The target was the co-chaperone DjlA N-terminal domain-containing protein from a Pseudomonadota bacterium.

Target sequence: MTTFKKTLSTEEKEIYLKALIYILSKEERKCADNDEYLRQQAEQAGFDPAAVKKIKPAKKADDLIKELKQVSSMRLKRYIIREMIMLAMANHELSDEEMAAIYTIGMNIGIKEDKINDFFLWAAEGLEWQLAGVKLVEEDL

Starting nanobody, numbered sequentially along the chain: QVQLVESGGGLVQPGRSLRLSCAASGYVFRYLRMAWYRQAPGKQRELVASISPLGRTSYADSVKGRFTISRDNGKNTVYLQMNSLKPEDTAVYYCNVNRYRYWGQGTQVTVSS

Structure prediction before any mutation:
Amino acid sequence: MTTFKKTLSTEEKEIYLKALIYILSKEERKCADNDEYLRQQAEQAGFDPAAVKKIKPAKKADDLIKELKQVSSMRLKRYIIREMIMLAMANHELSDEEMAAIYTIGMNIGIKEDKINDFFLWAAEGLEWQLAGVKLVEEDL
Amino acid sequence: QVQLVESGGGLVQPGRSLRLSCAASGYVFRYLRMAWYRQAPGKQRELVASISPLGRTSYADSVKGRFTISRDNGKNTVYLQMNSLKPEDTAVYYCNVNRYRYWGQGTQVTVSS
Repeated sequence: MTTFKKTLSTEEKEIYLKALIYILSKEERKCADNDEYLRQQAEQAGFDPAAVKKIKPAKKADDLIKELKQVSSMRLKRYIIREMIMLAMANHELSDEEMAAIYTIGMNIGIKEDKINDFFLWAAEGLEWQLAGVKLVEEDL
Repeated sequence: QVQLVESGGGLVQPGRSLRLSCAASGYVFRYLRMAWYRQAPGKQRELVASISPLGRTSYADSVKGRFTISRDNGKNTVYLQMNSLKPEDTAVYYCNVNRYRYWGQGTQVTVSS
């Protein structure tokens, strides 16, 4: 998984990080570790972590869509949408607005709705798996 | 893993109504695309209705205007309201997540005099 991100061009790595920044900017409850999370994602992708702060945030979904449409790789487009979903779900229940934005972005860059449904199912099962692990640690205390 | 349990099937006369329910397990129901499929004897399973996490619905042509899919995220339940039932609607009805991933055991609907 991390090997794929390292094969990306610098431009593709920047677009990937911009998509993650977009999701984090829509979170009303600020996570204390957003900057550290982005630094770690940049490092895993082989992108200069110090340059992350220079990435101009997309303020509107249309701006992000325009940049993502420049990506020729459907694999990268799918990877980005999957990662946006996983990040959005990590610390809170998604709002209808957040879910709708992800569907709008993914479908406008050529991803079929059923594939986005598959990503949501995958992310939901992962969340349940993590919660089950927490329950195993905490039960019967 | 998602567990699905259908209920509400039965024997009814043509023109009558039934409401099917599907209870789903798990805390993540609101993120799931839910669907109803049906399978008549000797036929392949076919999509009847689907509902997205955000409430967008889709229907097979054979049931449009007669069937309504809905969901209650607070109860982790998806419903199929079946009105104006016809003998052609006779089948086992299955609750489904995401086309191929999870299926309930099915509930029989029989429309006959």

All structures and binding changes came from computational prediction rather than laboratory measurement.

## Variant 1: position 58

Following p.Ser58Asp in CDR2, the binder was predicted to bind more tightly than the starting design. Neither serine nor aspartate made a stable contact with the target. The binder's Arg30 gained a hydrogen bond to the backbone of target Ser95 and contact with target Met99, but no direct interaction explained the improvement. This variant became the template, the best design so far and the basis for further substitutions.

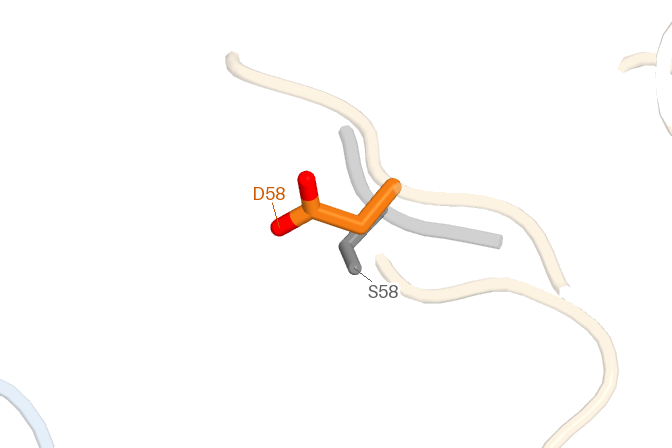
The p.Ser58Asp site, with the old side chain gray and the new one orange; target residues, otherwise blue, were too distant to draw. Each close-up shows one of several predicted models, with close polar atoms joined by dashes; the text follows the consensus of the predictions, so the two can differ.

## Variant 2: positions 32, 56 and 57

Together, p.Leu32Ala, p.Arg56Ser and p.Thr57Ile strengthened predicted binding. In CDR1, Ala32 only grazed target Leu121, against which leucine had rested. In CDR2, Ser56 gave up a salt bridge to target Glu113, and position 57 still had no lasting contact. Elsewhere, binder Val2, Ser25 and Tyr27 gained contacts with target Glu125, Glu128 and Ala124, respectively, suggesting that a shift in seating outweighed the losses. All three substitutions were carried forward, although none could be credited alone.

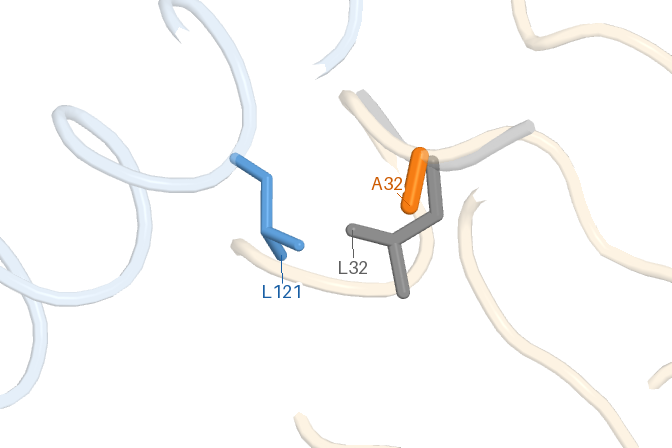
The p.Leu32Ala substitution beside target Leu121.

## Variant 3: positions 31, 54 and 97

The p.Tyr31His, p.Leu54Ile and p.Val97Ile variant was predicted to lose considerable affinity. His31 retained contact with target Met89, Phe120 and Ala124 but lost Leu94, including its backbone hydrogen bond, and Met99. Ile54 exchanged target Asp96 for Tyr103, while Ile97 stayed against target Leu121. The smaller, more polar histidine may have filled the hydrophobic pocket poorly, though its effect was not isolated.

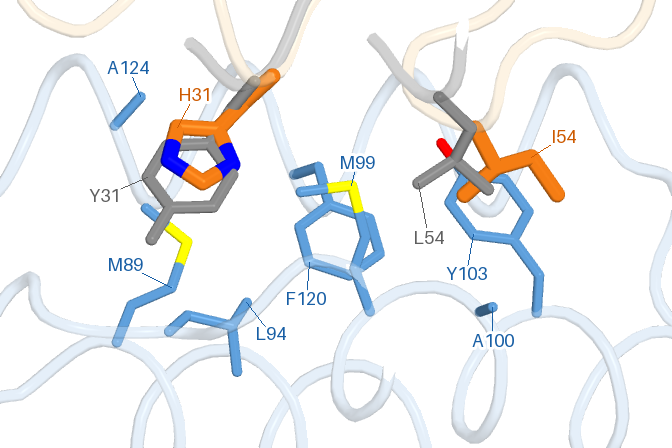
The p.Tyr31His and p.Leu54Ile substitutions with target Met89, Leu94, Met99, Ala100, Tyr103, Phe120 and Ala124.

## Variant 4: position 102

With p.Tyr102Asn in CDR3, the binder was expected to bind less tightly than the template. Tyrosine had lain against target Leu121 and Glu125 and hydrogen-bonded to the latter, whereas the shorter asparagine had no stable partner. Binder Tyr100 took over the bond to Glu125, but this apparently did not compensate, as binder Asn98 and Arg99 also lost their respective polar links to target Asp118 and Asp114.

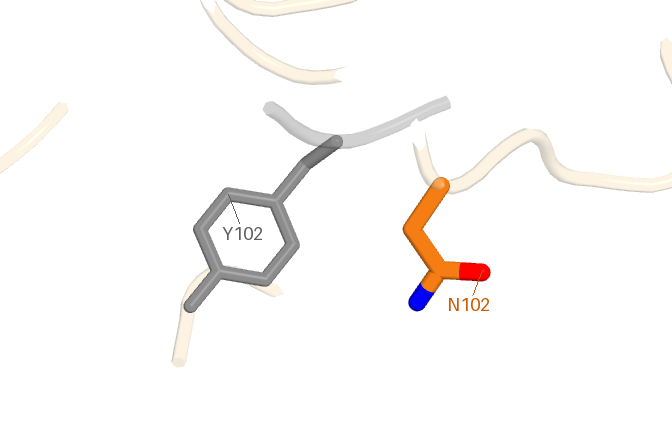
The p.Tyr102Asn site, with the old binder superimposed on the new pose and no target residue near enough to draw.

## Variant 5: positions 26, 28 and 101

Introducing p.Gly26Asp, p.Val28Thr and p.Arg101Tyr weakened modelled binding. Asp26 placed a negative charge near target Glu128, and Thr28 contacted target Ala124 and Glu125 instead of Leu121. Tyr101 preserved packing against target Asp118 and Leu121 but lost the salt bridge to Asp118. A poorer charge match with this acidic surface was a plausible cause, although the three effects could not be separated.

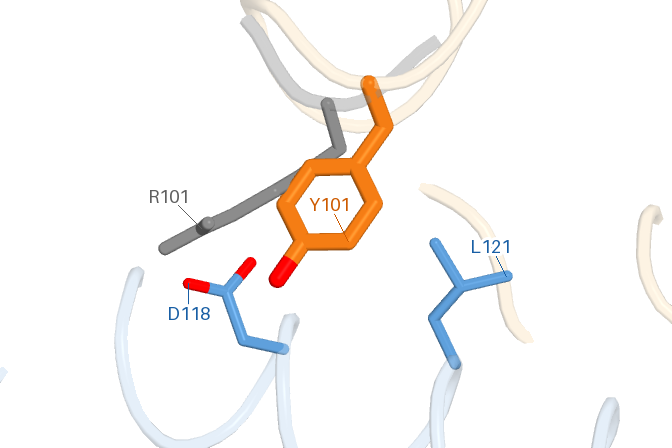
The p.Arg101Tyr substitution beside target Asp118 and Leu121.

## Variant 6: positions 27, 28 and 54

The variant carrying p.Tyr27Asn, p.Val28Phe and p.Leu54Asn had far lower computed affinity than the template. Asn27 kept its backbone hydrogen bond to target Glu128 but lost the ring's packing against Ala124, Leu127 and Glu128. Phe28, like valine, touched target Leu121. Asn54 left target Asp96, Met99 and Ala100 and merely brushed Glu113. The loss of packing at two separate patches probably contributed.

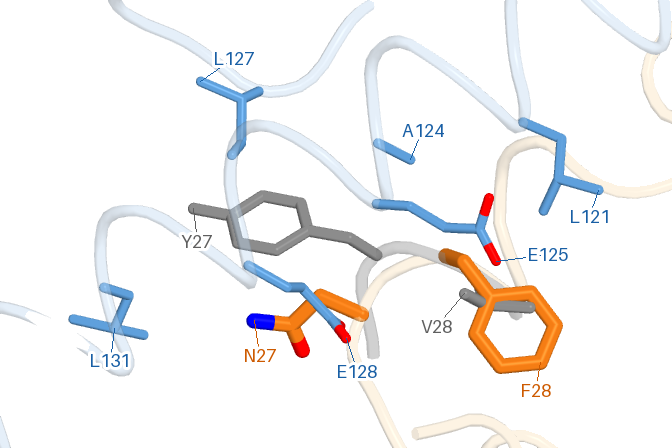
The p.Tyr27Asn and p.Val28Phe substitutions with target Leu121, Ala124, Glu125, Leu127, Glu128 and Leu131.

## Variant 7: position 99

After p.Arg99Tyr in CDR3, the binder was predicted to hold the target less tightly. Tyrosine still touched target Asp114, but a hydrogen bond replaced the salt bridge, and binder Arg101 lost its packing against target Asp118. This suggested that Asp114 was better matched by a positive charge than by a neutral donor.

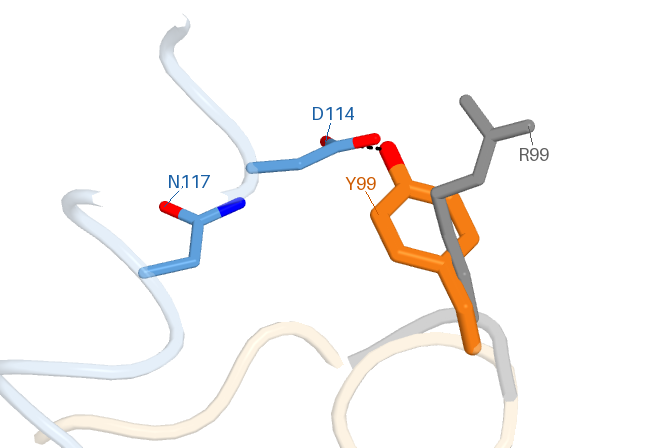
The p.Arg99Tyr substitution beside target Asp114 and Asn117.

## Variant 8: position 30

The CDR1 substitution p.Arg30Asp greatly weakened predicted binding. Arginine had formed salt bridges with target Glu93 and Asp96 and a hydrogen bond to the Leu94 backbone. Aspartate kept none of these and only skimmed target Met99, while neighbouring binder Tyr31 lost its own bond to Leu94. The acidic patch probably repelled the new carboxylate, and a new salt bridge between binder Arg33 and target Glu113 did not make up the loss.

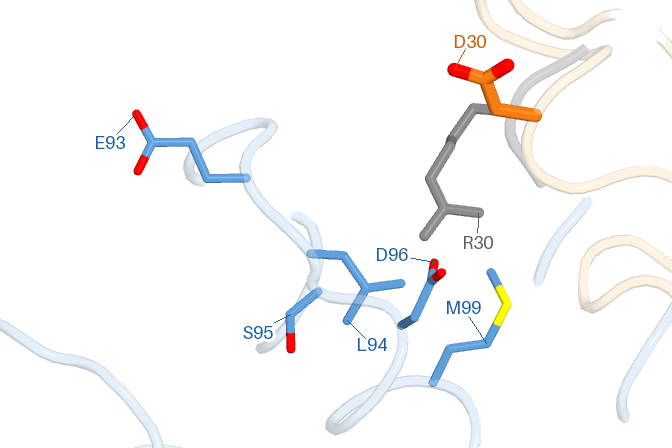
The p.Arg30Asp substitution with target Glu93, Leu94, Ser95, Asp96 and Met99.

## Variant 9: position 97

The p.Val97Ser variant was expected to lose much of the template's affinity. Val97 in CDR3 had rested against target Leu121, a nonpolar contact for which a small hydroxyl side chain is poorly suited. The variant could not be placed reliably on the target, so it remained unclear whether lost packing or an altered loop was responsible.

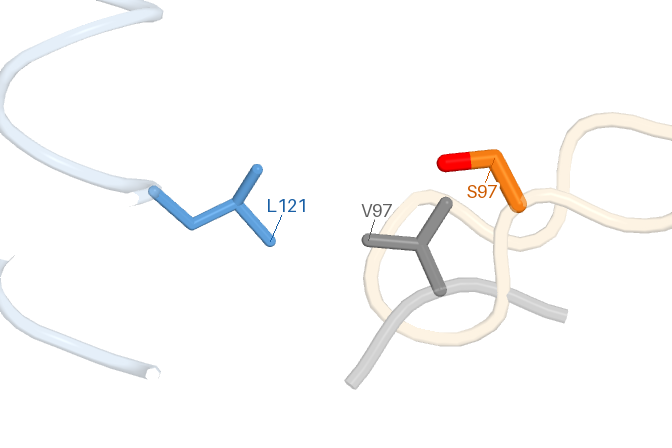
The p.Val97Ser substitution beside target Leu121.

## Variant 10: positions 27, 31 and 101

Following p.Tyr27Arg, p.Tyr31Lys and p.Arg101Ser, the binder was predicted to bind far less tightly. The substitutions removed two well-packed CDR1 rings and the arginine that had paired with target Asp118. No dependable binding orientation emerged, leaving the new contacts unknown. Flexible cations may have been poor replacements for aromatic rings, even against an acidic surface.

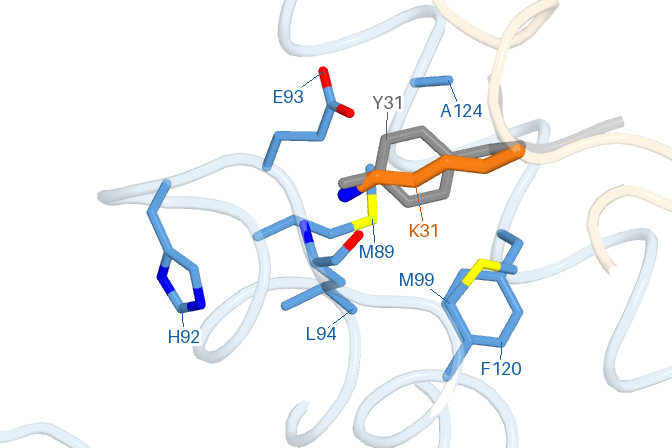
The p.Tyr31Lys substitution, with the variant overlaid on the template's pose, among target Met89, His92, Glu93, Leu94, Met99, Phe120 and Ala124.

## Variant 11: position 53

In CDR2, p.Pro53Gly sharply weakened computed binding. Proline had sat against target Met99, whereas the glycine variant's position on the target was too uncertain to assign contacts. Glycine lacks both proline's nonpolar ring and its backbone restraint, so lost packing and greater loop flexibility were both possible causes.

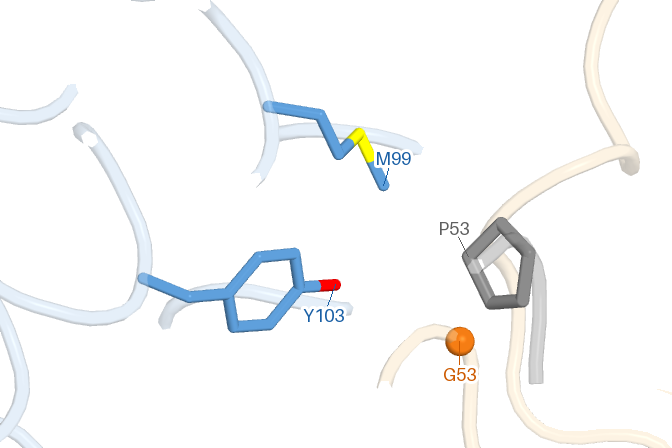
The p.Pro53Gly substitution beside target Met99 and Tyr103.

## Variant 12: position 98

The p.Asn98Glu variant showed a large loss of predicted affinity. Asn98 in CDR3 had hydrogen-bonded to target Asp118 and the Asn117 backbone while contacting Asn117 and Leu121. Glutamate retained only a marginal contact with Leu121. Being longer, negatively charged and without an amide donor, it was probably ill suited to a site beside Asp118.

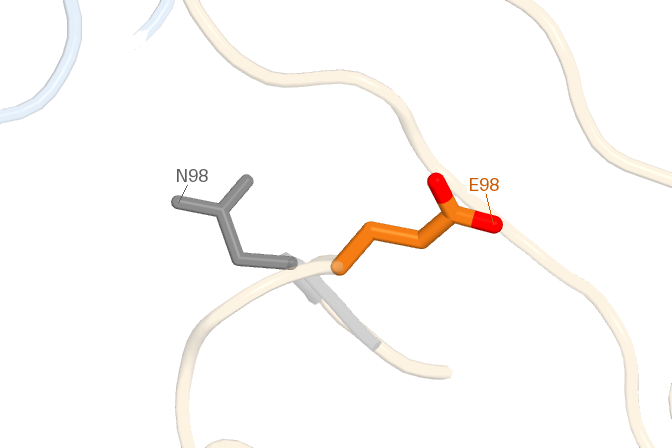
The p.Asn98Glu site, with the old binder superimposed on the new pose and no target residue within drawing range.

## Variant 13: positions 27, 30 and 31

With p.Tyr27His, p.Arg30Lys and p.Tyr31Lys, the binder was expected to bind much less tightly than the template. No reliable arrangement of the complex was obtained. Lysine conserved the charge that had paired position 30 with target Glu93 and Asp96, but arginine's branched hydrogen-bonding group and both tyrosines were gone. Positive charge alone thus seemed insufficient to anchor CDR1.

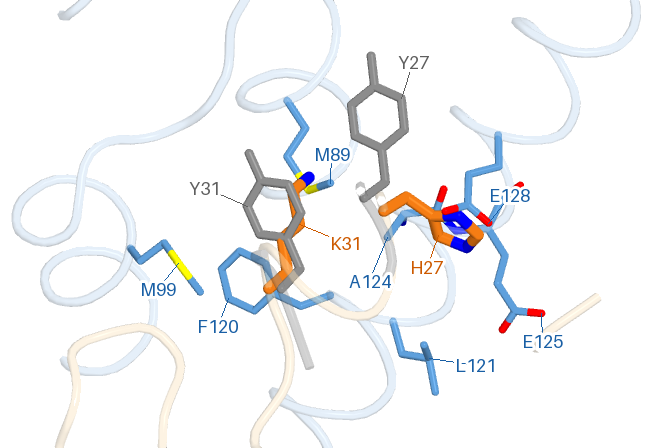
The p.Tyr31Lys and p.Tyr27His substitutions, overlaid on the template's pose, with target Met89, Met99, Phe120, Leu121, Ala124, Glu125 and Glu128.

## Variant 14: position 31

On its own, p.Tyr31Phe weakened modelled binding. Phenylalanine kept the ring's contacts with target Met89, Leu94, Met99, Phe120 and Ala124 but lost the hydrogen bond to the Leu94 backbone. Binder Arg30 also lost its salt bridge to target Glu93. The tyrosine hydroxyl therefore appeared to matter, perhaps partly by positioning CDR1.

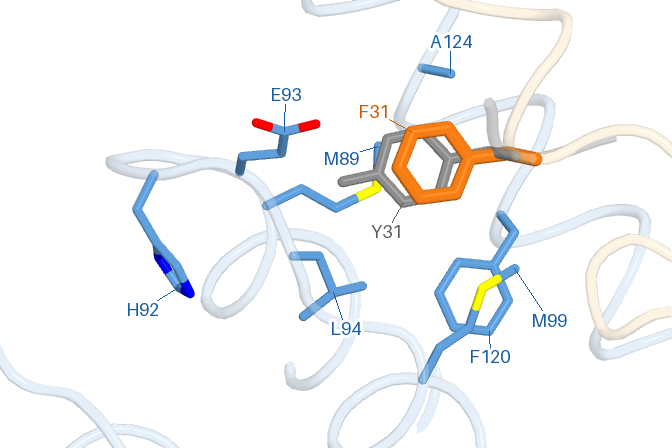
The p.Tyr31Phe substitution among target Met89, His92, Glu93, Leu94, Met99, Phe120 and Ala124.

## Variant 15: position 26

The p.Gly26Arg variant was predicted to gain affinity and was retained. Glycine had made only glancing contact with target Glu128, whereas Arg26 formed a salt bridge with target Glu93 and a hydrogen bond from its own backbone to Glu128. A long cation seemed to suit these acidic surroundings, consistent with the predicted loss in variant 5, which had included aspartate here.

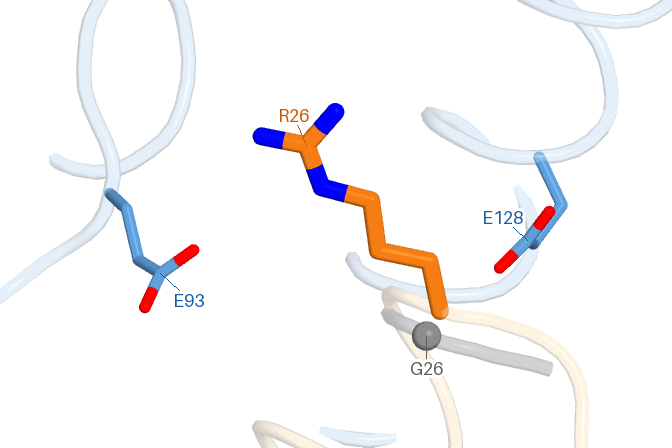
The p.Gly26Arg substitution with target Glu93 and Glu128.

## The resulting design and the target's preferences

The best design combined p.Gly26Arg, p.Leu32Ala, p.Arg56Ser, p.Thr57Ile and p.Ser58Asp. Its interface was modelled with confidence, and its predicted binding was far better than that of the starting nanobody.

Final sequence: QVQLVESGGGLVQPGRSLRLSCAASRYVFRYARMAWYRQAPGKQRELVASISPLGSIDYADSVKGRFTISRDNGKNTVYLQMNSLKPEDTAVYYCNVNRYRYWGQGTQVTVSS

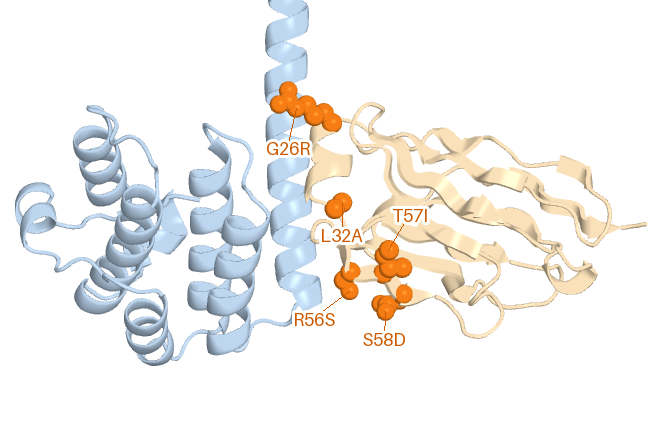
The final complex, with the target pale blue, the binder pale orange and side chains differing from the start as orange spheres.

Overall, the predictions favored a binder that covered the target's nonpolar patches and met the surrounding acids with positive charge. Binder Tyr31 supplied a ring for the pocket around target Met89, Met99 and Phe120, together with a hydrogen bond to Leu94. Tyr27 and Tyr102 provided aromatic packing along the target helix spanning Leu121 to Glu128. Nonpolar side chains were preferred at binder Pro53 and Val97, facing target Met99 and Leu121, and apparently at Leu54, although positions 27 and 54 were changed only in combinations.

Arginine was favored at binder positions 26 and 30, by the target's Glu93 and Asp96 patch, at 99, opposite Asp114, and less certainly at 101, opposite Asp118. Binder position 98 suited a short, neutral amide. The predictions argued against acidic residues at 30, 98 and probably 26, and against trading the packing side chains for small, polar or charged ones. Charge appeared to help only where well placed, since improved designs also gained Asp58 away from the interface and gave up Arg56.